An arginine on a helix of the DUF5076 domain-containing protein from Brevundimonas lay at the centre of this site, offering an antibody Fv both a positive charge and a long hydrocarbon stem to rest against. Every statement here about structure or binding came from computed predictions, not from measurement.

Target sequence: MTVESKALPIPPELLESGRTDDVSELIRIWWGGDRPQMILRPVLNDERMVGSVLAEAAWHFSRAYAERRGLNQEEVLDTIRQSWTDAHDRSAGIRAAAAAGDKVEASGETQ

Starting Fv: VH: QVQLVQSGAEVKKPGASVKVSCETSGYFNEHDLISWVRQAPGHGLEWMGWINPDSGLTNYAQKLQGRVTMTTDTSTSTAYMELRSLRSDDTAVYYCARFDVFRNRHDYWGQGTLVTVSS VL: DIQMTQSPSSVSASVGDRVTITCRASQGISKELAWFQHKPGKAPKLLIYAASTLQSGVPSRFSGSGSGTDFTLTISSLQPEDFATYYCQQSKNLTTTFGQGTRLEIK

Heavy and light chain residues carry the prefixes H: and L:, numbered sequentially along each chain, and target residues carry none. At the start, CDR-H3 lay against that arginine, Arg90, which also formed a salt bridge with L:Glu32. Further along the helix, CDR-H2 covered Ile94, Arg95, Ala97 and Ala98. On a nearby strand, Arg35 paired with H:Asp32 and H:Asp100, while the adjoining loop residue Asp34 paired with H:Arg105. Each step mutated the template, meaning the best design so far.

## Step 1: H:Asn104 and L:Asn93

Mutating H:asparagine 104 to aspartate and L:asparagine 93 to glutamine gave a predicted gain, and both entered the template. The aspartate kept the asparagine's packing against Arg90 and added a salt bridge, which may have helped here, although the two mutations were not separated. L:Asn93 had only grazed Ala97, and the glutamine found no lasting partner.

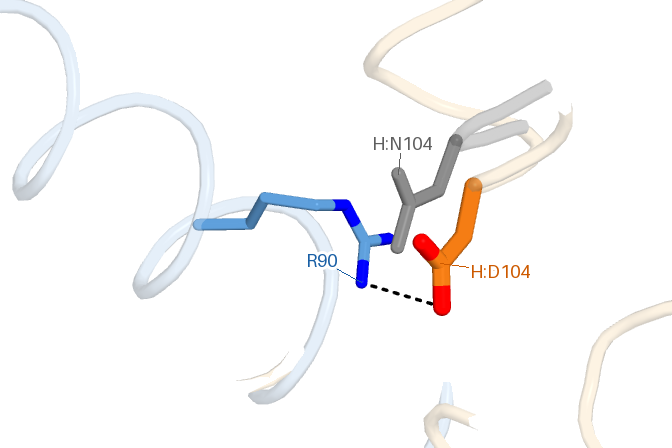
H:asparagine 104 to aspartate beside Arg90, with the old side chain gray, the new one orange and the target blue. The close-ups each come from a single predicted structure, whose polar contacts are dashed; some don't hold up in repeat predictions, and the text doesn't count them.

## Step 2: H:Thr58 and H:Asp100

With H:threonine 58 to asparagine and H:aspartate 100 to tyrosine, the design ranked far lower. No reliable binding arrangement emerged, so the new contacts were unknown. H:Thr58 had scarcely met the target, whereas H:Asp100 had paired with Arg35, making the exchange of that acid for a bulky neutral ring the likelier cause.

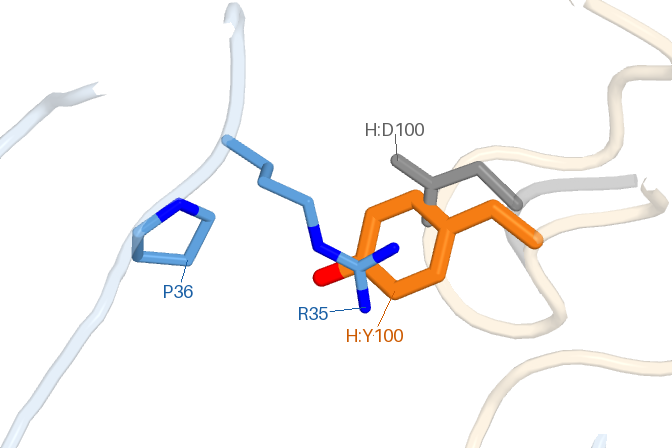
H:aspartate 100 to tyrosine, with Arg35 and Pro36.

## Step 3: H:Asp104 and L:Glu32

Changing H:aspartate 104 to histidine and L:glutamate 32 to glycine made predicted binding much weaker. The histidine still packed against Arg90 and hydrogen-bonded to it, but the glycine made no stable contact. Arg90 thus lost both its salt bridges at once, which probably outweighed any relief from removing the glutamate near the like-charged Asp86.

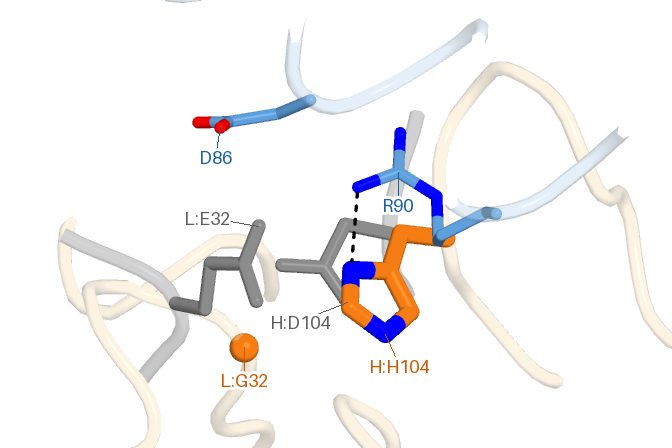
H:aspartate 104 to histidine and L:glutamate 32 to glycine, with Asp86 and Arg90.

## Step 4: H:Phe99 and L:Gln55

The pair H:phenylalanine 99 to glutamate and L:glutamine 55 to histidine came out behind in the prediction. The glutamate replaced aromatic packing on Arg90 with a salt bridge, the histidine lost the glutamine's hydrogen bond to Asp34, and the Fv shifted. A third acid around Arg90 apparently could not repay those losses.

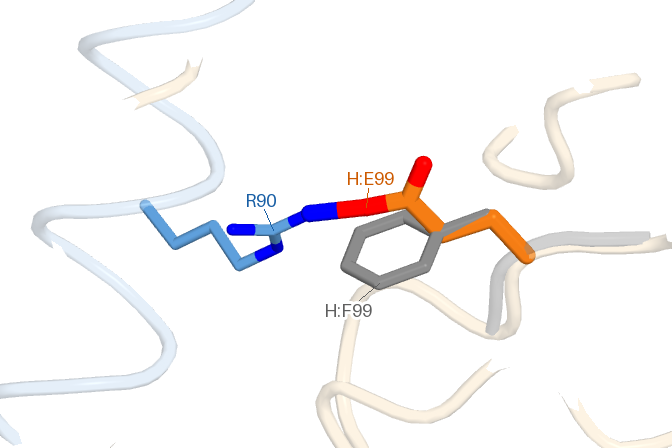
H:phenylalanine 99 to glutamate, with Arg90.

## Step 5: H:Tyr27 and L:Gln55

Computed binding went down after H:tyrosine 27 to lysine and L:glutamine 55 to tyrosine. The old residues had packed against Gln37 and hydrogen-bonded to Asp34, respectively, and neither replacement held a contact. The Fv also moved, bringing H:Arg103 near Arg35 and H:Asp107 near Asp34, two like-charge pairings that may have added to the cost.

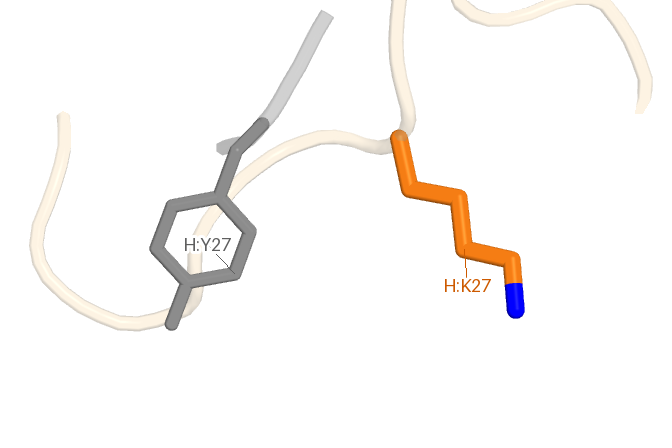
H:tyrosine 27 to lysine, with the old binder overlaid on the new pose and no target residue near enough to draw.

## Step 6: H:Phe102 and L:Glu32

Together, H:phenylalanine 102 to tyrosine and L:glutamate 32 to lysine produced a predicted loss. The tyrosine extended the ring's packing from Ala87 to His88 in a shifted pose. The lysine, however, put a positive charge beside Arg90 where a salt bridge had been. As in step 3, the result suggested that this position suited an acid.

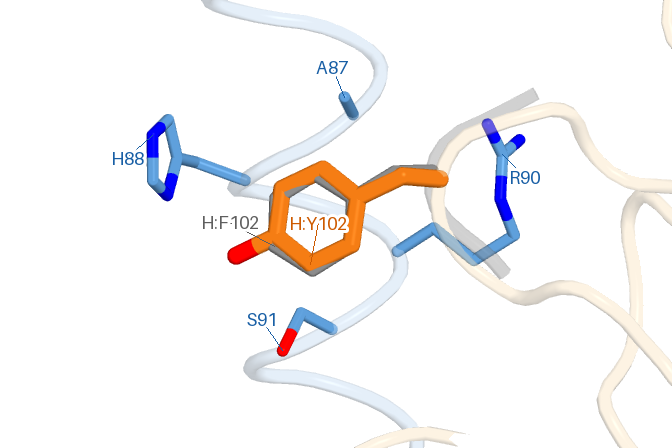
H:phenylalanine 102 to tyrosine, with Ala87, His88, Arg90 and Ser91.

## Step 7: H:Asp32 and L:Ser30

The design carrying H:aspartate 32 to asparagine and L:serine 30 to glycine ranked lower. The serine had only brushed Asp86, and neither new residue kept a contact. As the Fv moved, Arg35 lost its salt bridges to both H:Asp32 and H:Asp100. Asparagine resembles aspartate in shape, so the missing charge was the probable problem.

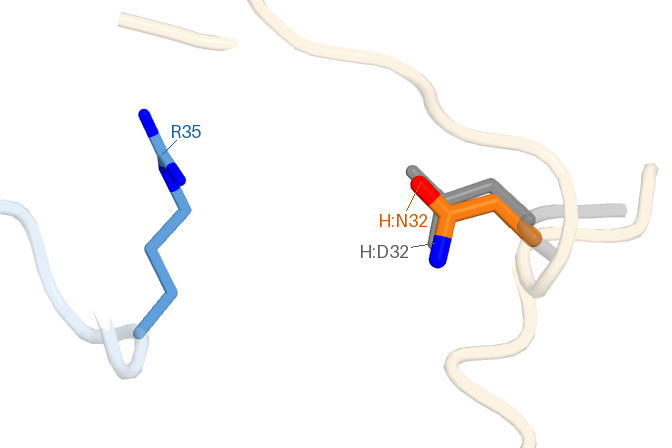
H:aspartate 32 to asparagine, with Arg35.

## Step 8: H:Asp100 and H:Arg103

Predicted binding was weaker with H:aspartate 100 to asparagine and H:arginine 103 to leucine. The leucine kept the arginine's packing on Pro36 and also lay against Arg35, but the asparagine gave up the salt bridge and hardly reached Arg35. Nonpolar contact seemed a poor substitute for that charge pair.

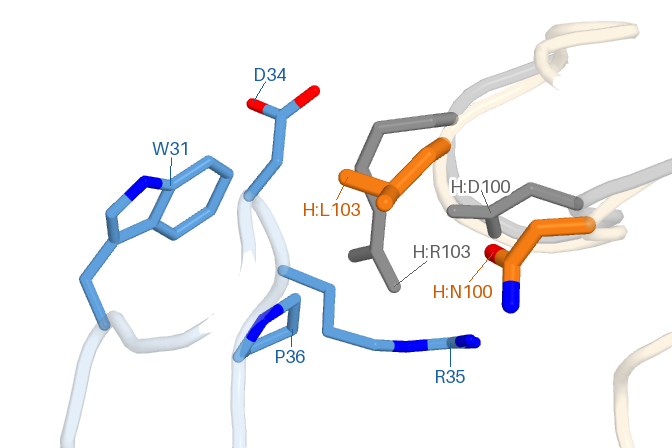
H:arginine 103 to leucine and H:aspartate 100 to asparagine, with Trp31, Asp34, Arg35 and Pro36.

## Step 9: H:Trp50 and H:Asn52

Computed binding went up with H:tryptophan 50 to tyrosine and H:asparagine 52 to leucine, and both were carried forward. The tyrosine preserved the packing on Ile94 and added a hydrogen bond to its backbone. Where the asparagine had made no consistent contact, the leucine packed against Ile94 and Arg95. H:Phe99 now reached Ile94 too. Fuller enclosure of this hydrophobic side chain plausibly explained the gain, with either mutation or both responsible.

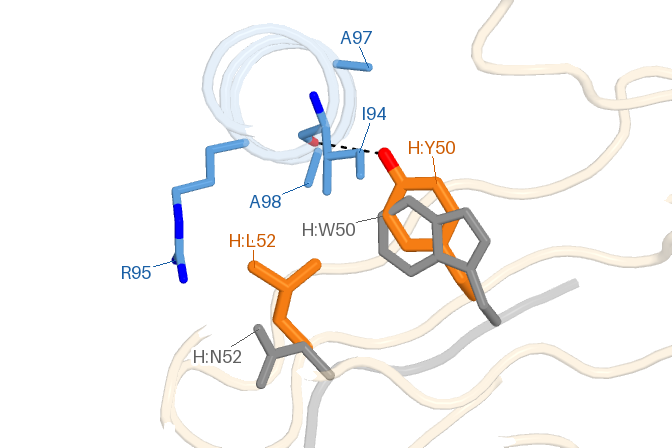
H:tryptophan 50 to tyrosine and H:asparagine 52 to leucine, with Ile94, Arg95, Ala97 and Ala98.

## Step 10: H:Asp104 and L:Leu94

The combination of H:aspartate 104 to glycine and L:leucine 94 to glycine came out ahead in the prediction and became the template. The direct contacts did not explain this: the salt bridge and packing from H:Asp104 to Arg90 vanished, as did most of the leucine's contact with Gly93 and Ile94. The Fv repositioned, however, and gained hydrogen bonds from the H:Phe102 backbone to Arg90 and from L:Ser30 to Asp86. Removing side chains may have let it settle better, while L:Glu32 still paired with Arg90.

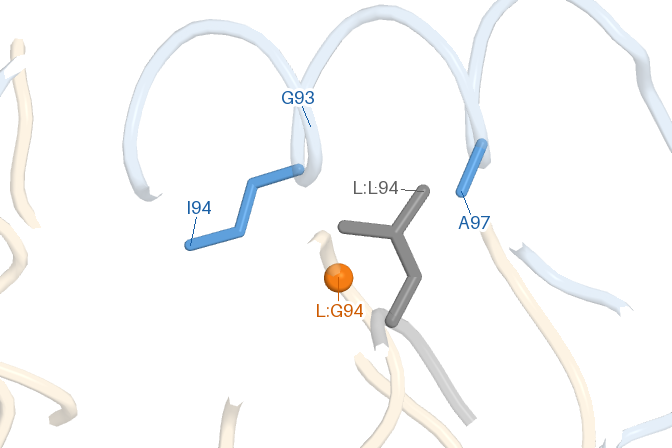
L:leucine 94 to glycine, with Gly93, Ile94 and Ala97, and the old binder overlaid on the new pose.

## Step 11: H:Asn59 and L:Gly94

After H:asparagine 59 to leucine and L:glycine 94 to alanine, predicted binding was essentially unchanged, so the template stayed. The leucine rested on Ala97 as the asparagine had, and the alanine turned a glancing contact with Ile94 into packing. This edge of the site seemed to tolerate extra hydrocarbon without rewarding it.

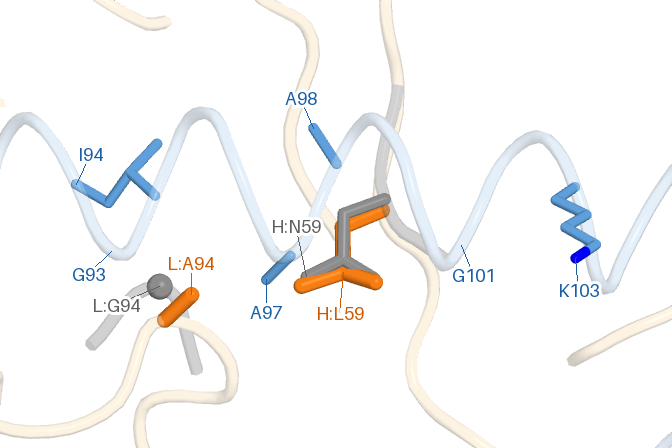
H:asparagine 59 to leucine and L:glycine 94 to alanine, with target residues including Gly93, Ile94, Ala97 and Ala98.

## Step 12: H:Tyr27 and H:Arg105

Mutating H:tyrosine 27 to isoleucine and H:arginine 105 to phenylalanine led to a predicted loss. The isoleucine only skimmed Gln37, and the phenylalanine replaced neither the arginine's salt bridge to Asp34 nor its hydrogen bond to that residue's backbone. In the shifted pose H:Arg103 took over the backbone bond, but L:Gln55 let go of Asp34. That acid probably needed polar partners.

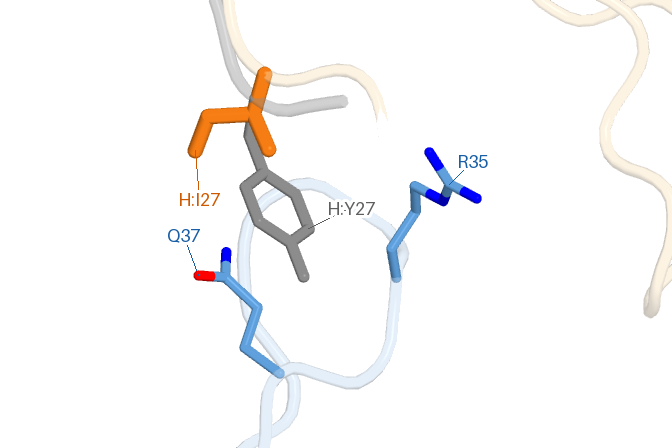
H:tyrosine 27 to isoleucine, with Arg35 and Gln37.

## Step 13: H:Leu33 and H:Arg103

With H:leucine 33 to proline and H:arginine 103 to glycine, the design came out behind in the prediction. Proline kept the contact with Ile94. Glycine removed a like charge near Arg35 but also the packing on Pro36. The Fv shifted, gaining a salt bridge from H:Asp54 to Arg95 and losing the bond from L:Ser30 to Asp86. Both mutations alter backbone flexibility, so changed loop shapes may have contributed.

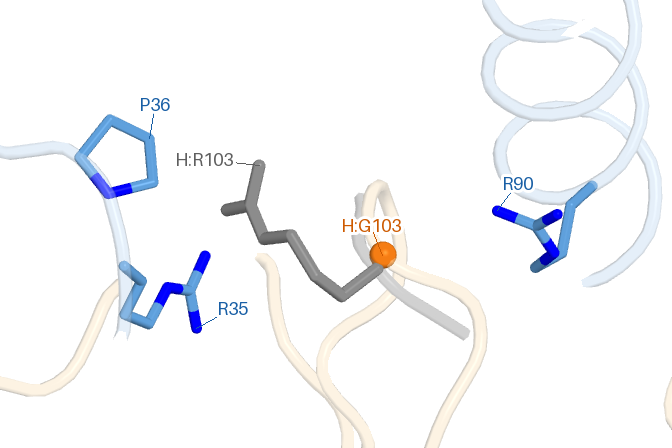
H:arginine 103 to glycine, with Arg35, Pro36 and Arg90.

## Step 14: H:Asp100 and L:Gly94

Changing H:aspartate 100 to glutamate and L:glycine 94 to leucine lowered computed binding. The glutamate retained packing and a salt bridge with Arg35, and the restored leucine packed on Ile94. Yet H:Arg98 stopped packing on Arg35, and the H:Phe102 backbone bond to Arg90 disappeared. Either larger side chain might have disturbed the fit reached in step 10.

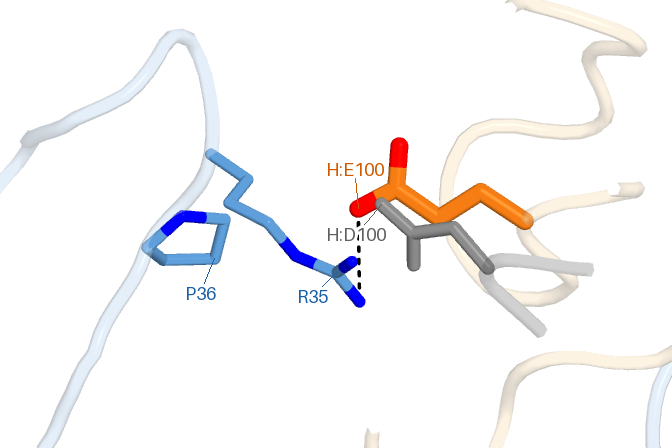
H:aspartate 100 to glutamate, with Arg35 and Pro36.

## Step 15: H:Leu33 and H:Asp100

The mutations H:leucine 33 to phenylalanine and H:aspartate 100 to asparagine brought a large predicted loss. The phenylalanine packed on Ile94 as the leucine had, but the asparagine lost Arg35, and in the displaced Fv so did H:Asp32. With both salt bridges to Arg35 gone, the disruption exceeded that of step 8, perhaps because the larger ring also altered how the Fv sat.

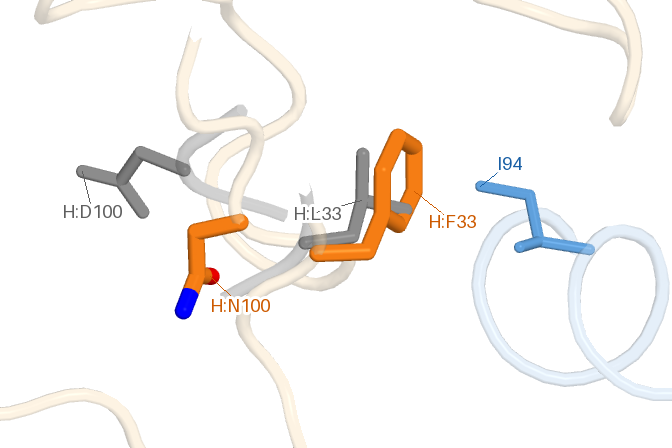
H:leucine 33 to phenylalanine and H:aspartate 100 to asparagine, with Ile94, and the old binder overlaid on the new pose.

## Step 16: H:Tyr27 and H:Asn29

The design with H:tyrosine 27 to arginine and H:asparagine 29 to threonine ranked about level with the template and was not adopted. The threonine, like the asparagine, only grazed Arg35. The arginine brought a like charge near Arg35 but, unlike the earlier lysine and isoleucine, kept the packing on Gln37. That contact may have mattered more than having a ring.

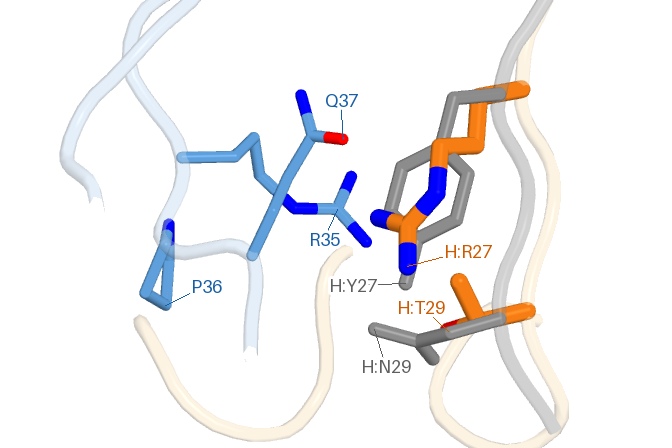
H:tyrosine 27 to arginine and H:asparagine 29 to threonine, with Arg35, Pro36 and Gln37.

## Step 17: H:Phe99 and H:Gly104

Predicted binding weakened with H:phenylalanine 99 to serine and H:glycine 104 to alanine. The alanine packed against Arg90 more than the glycine had, but the serine lost the ring's contacts with both Arg90 and Ile94. The Fv moved, and new hydrogen bonds to Ser91 and Arg95 did not compensate. As in step 4, the missing ring was a plausible cause.

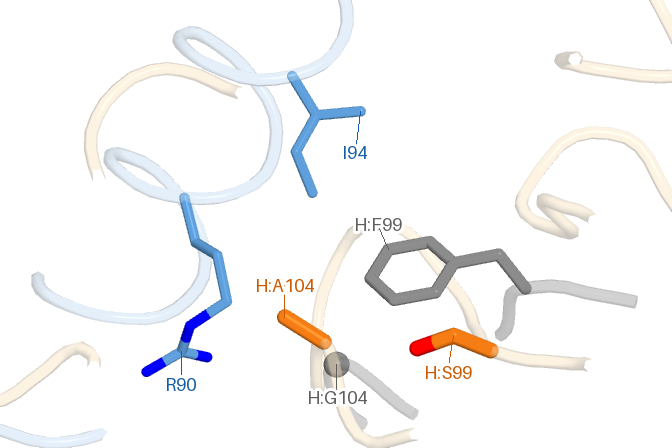
H:phenylalanine 99 to serine and H:glycine 104 to alanine, with Arg90 and Ile94.

## The resulting design

The best design was the template from step 10, which ranked far higher than the start and had a confidently predicted interface. It differed from the start by H:Tyr50, H:Leu52, H:Gly104, L:Gln93 and L:Gly94.

Final Fv: VH: QVQLVQSGAEVKKPGASVKVSCETSGYFNEHDLISWVRQAPGHGLEWMGYILPDSGLTNYAQKLQGRVTMTTDTSTSTAYMELRSLRSDDTAVYYCARFDVFRGRHDYWGQGTLVTVSS VL: DIQMTQSPSSVSASVGDRVTITCRASQGISKELAWFQHKPGKAPKLLIYAASTLQSGVPSRFSGSGSGTDFTLTISSLQPEDFATYYCQQSKQGTTTFGQGTRLEIK

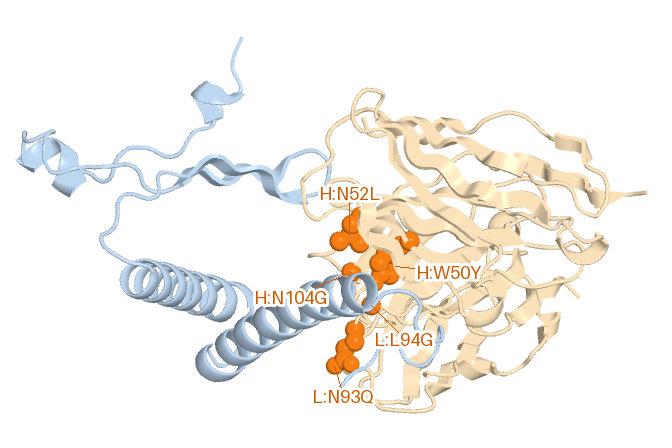
The whole final complex, with the target pale blue, the binder pale orange and the side chains that differ from the start as orange spheres.

Because mutations came in pairs, the preferences of single positions remained inferences. The predictions favored matching the site's charges with aspartates at H:32 and H:100 for Arg35, glutamate at L:32 for Arg90, and arginine at H:105 with glutamine at L:55 for Asp34. They favored hydrophobic cover around Ile94 from H:Leu33, H:Tyr50, H:Leu52 and H:Val101, with the ring of H:Phe99 spanning Ile94 and Arg90. At the edge, they favored side chains able to pack on Gln37 from H:27 and on Pro36 from H:103.

Glycine at H:104 and at L:94 suited the best modelled fit, and alanine at L:94 was tolerated. The predictions argued against neutralizing the acids around Arg35, putting a positive charge at L:32, trading the H:99 ring for a polar side chain, or adding bulk merely to make another contact.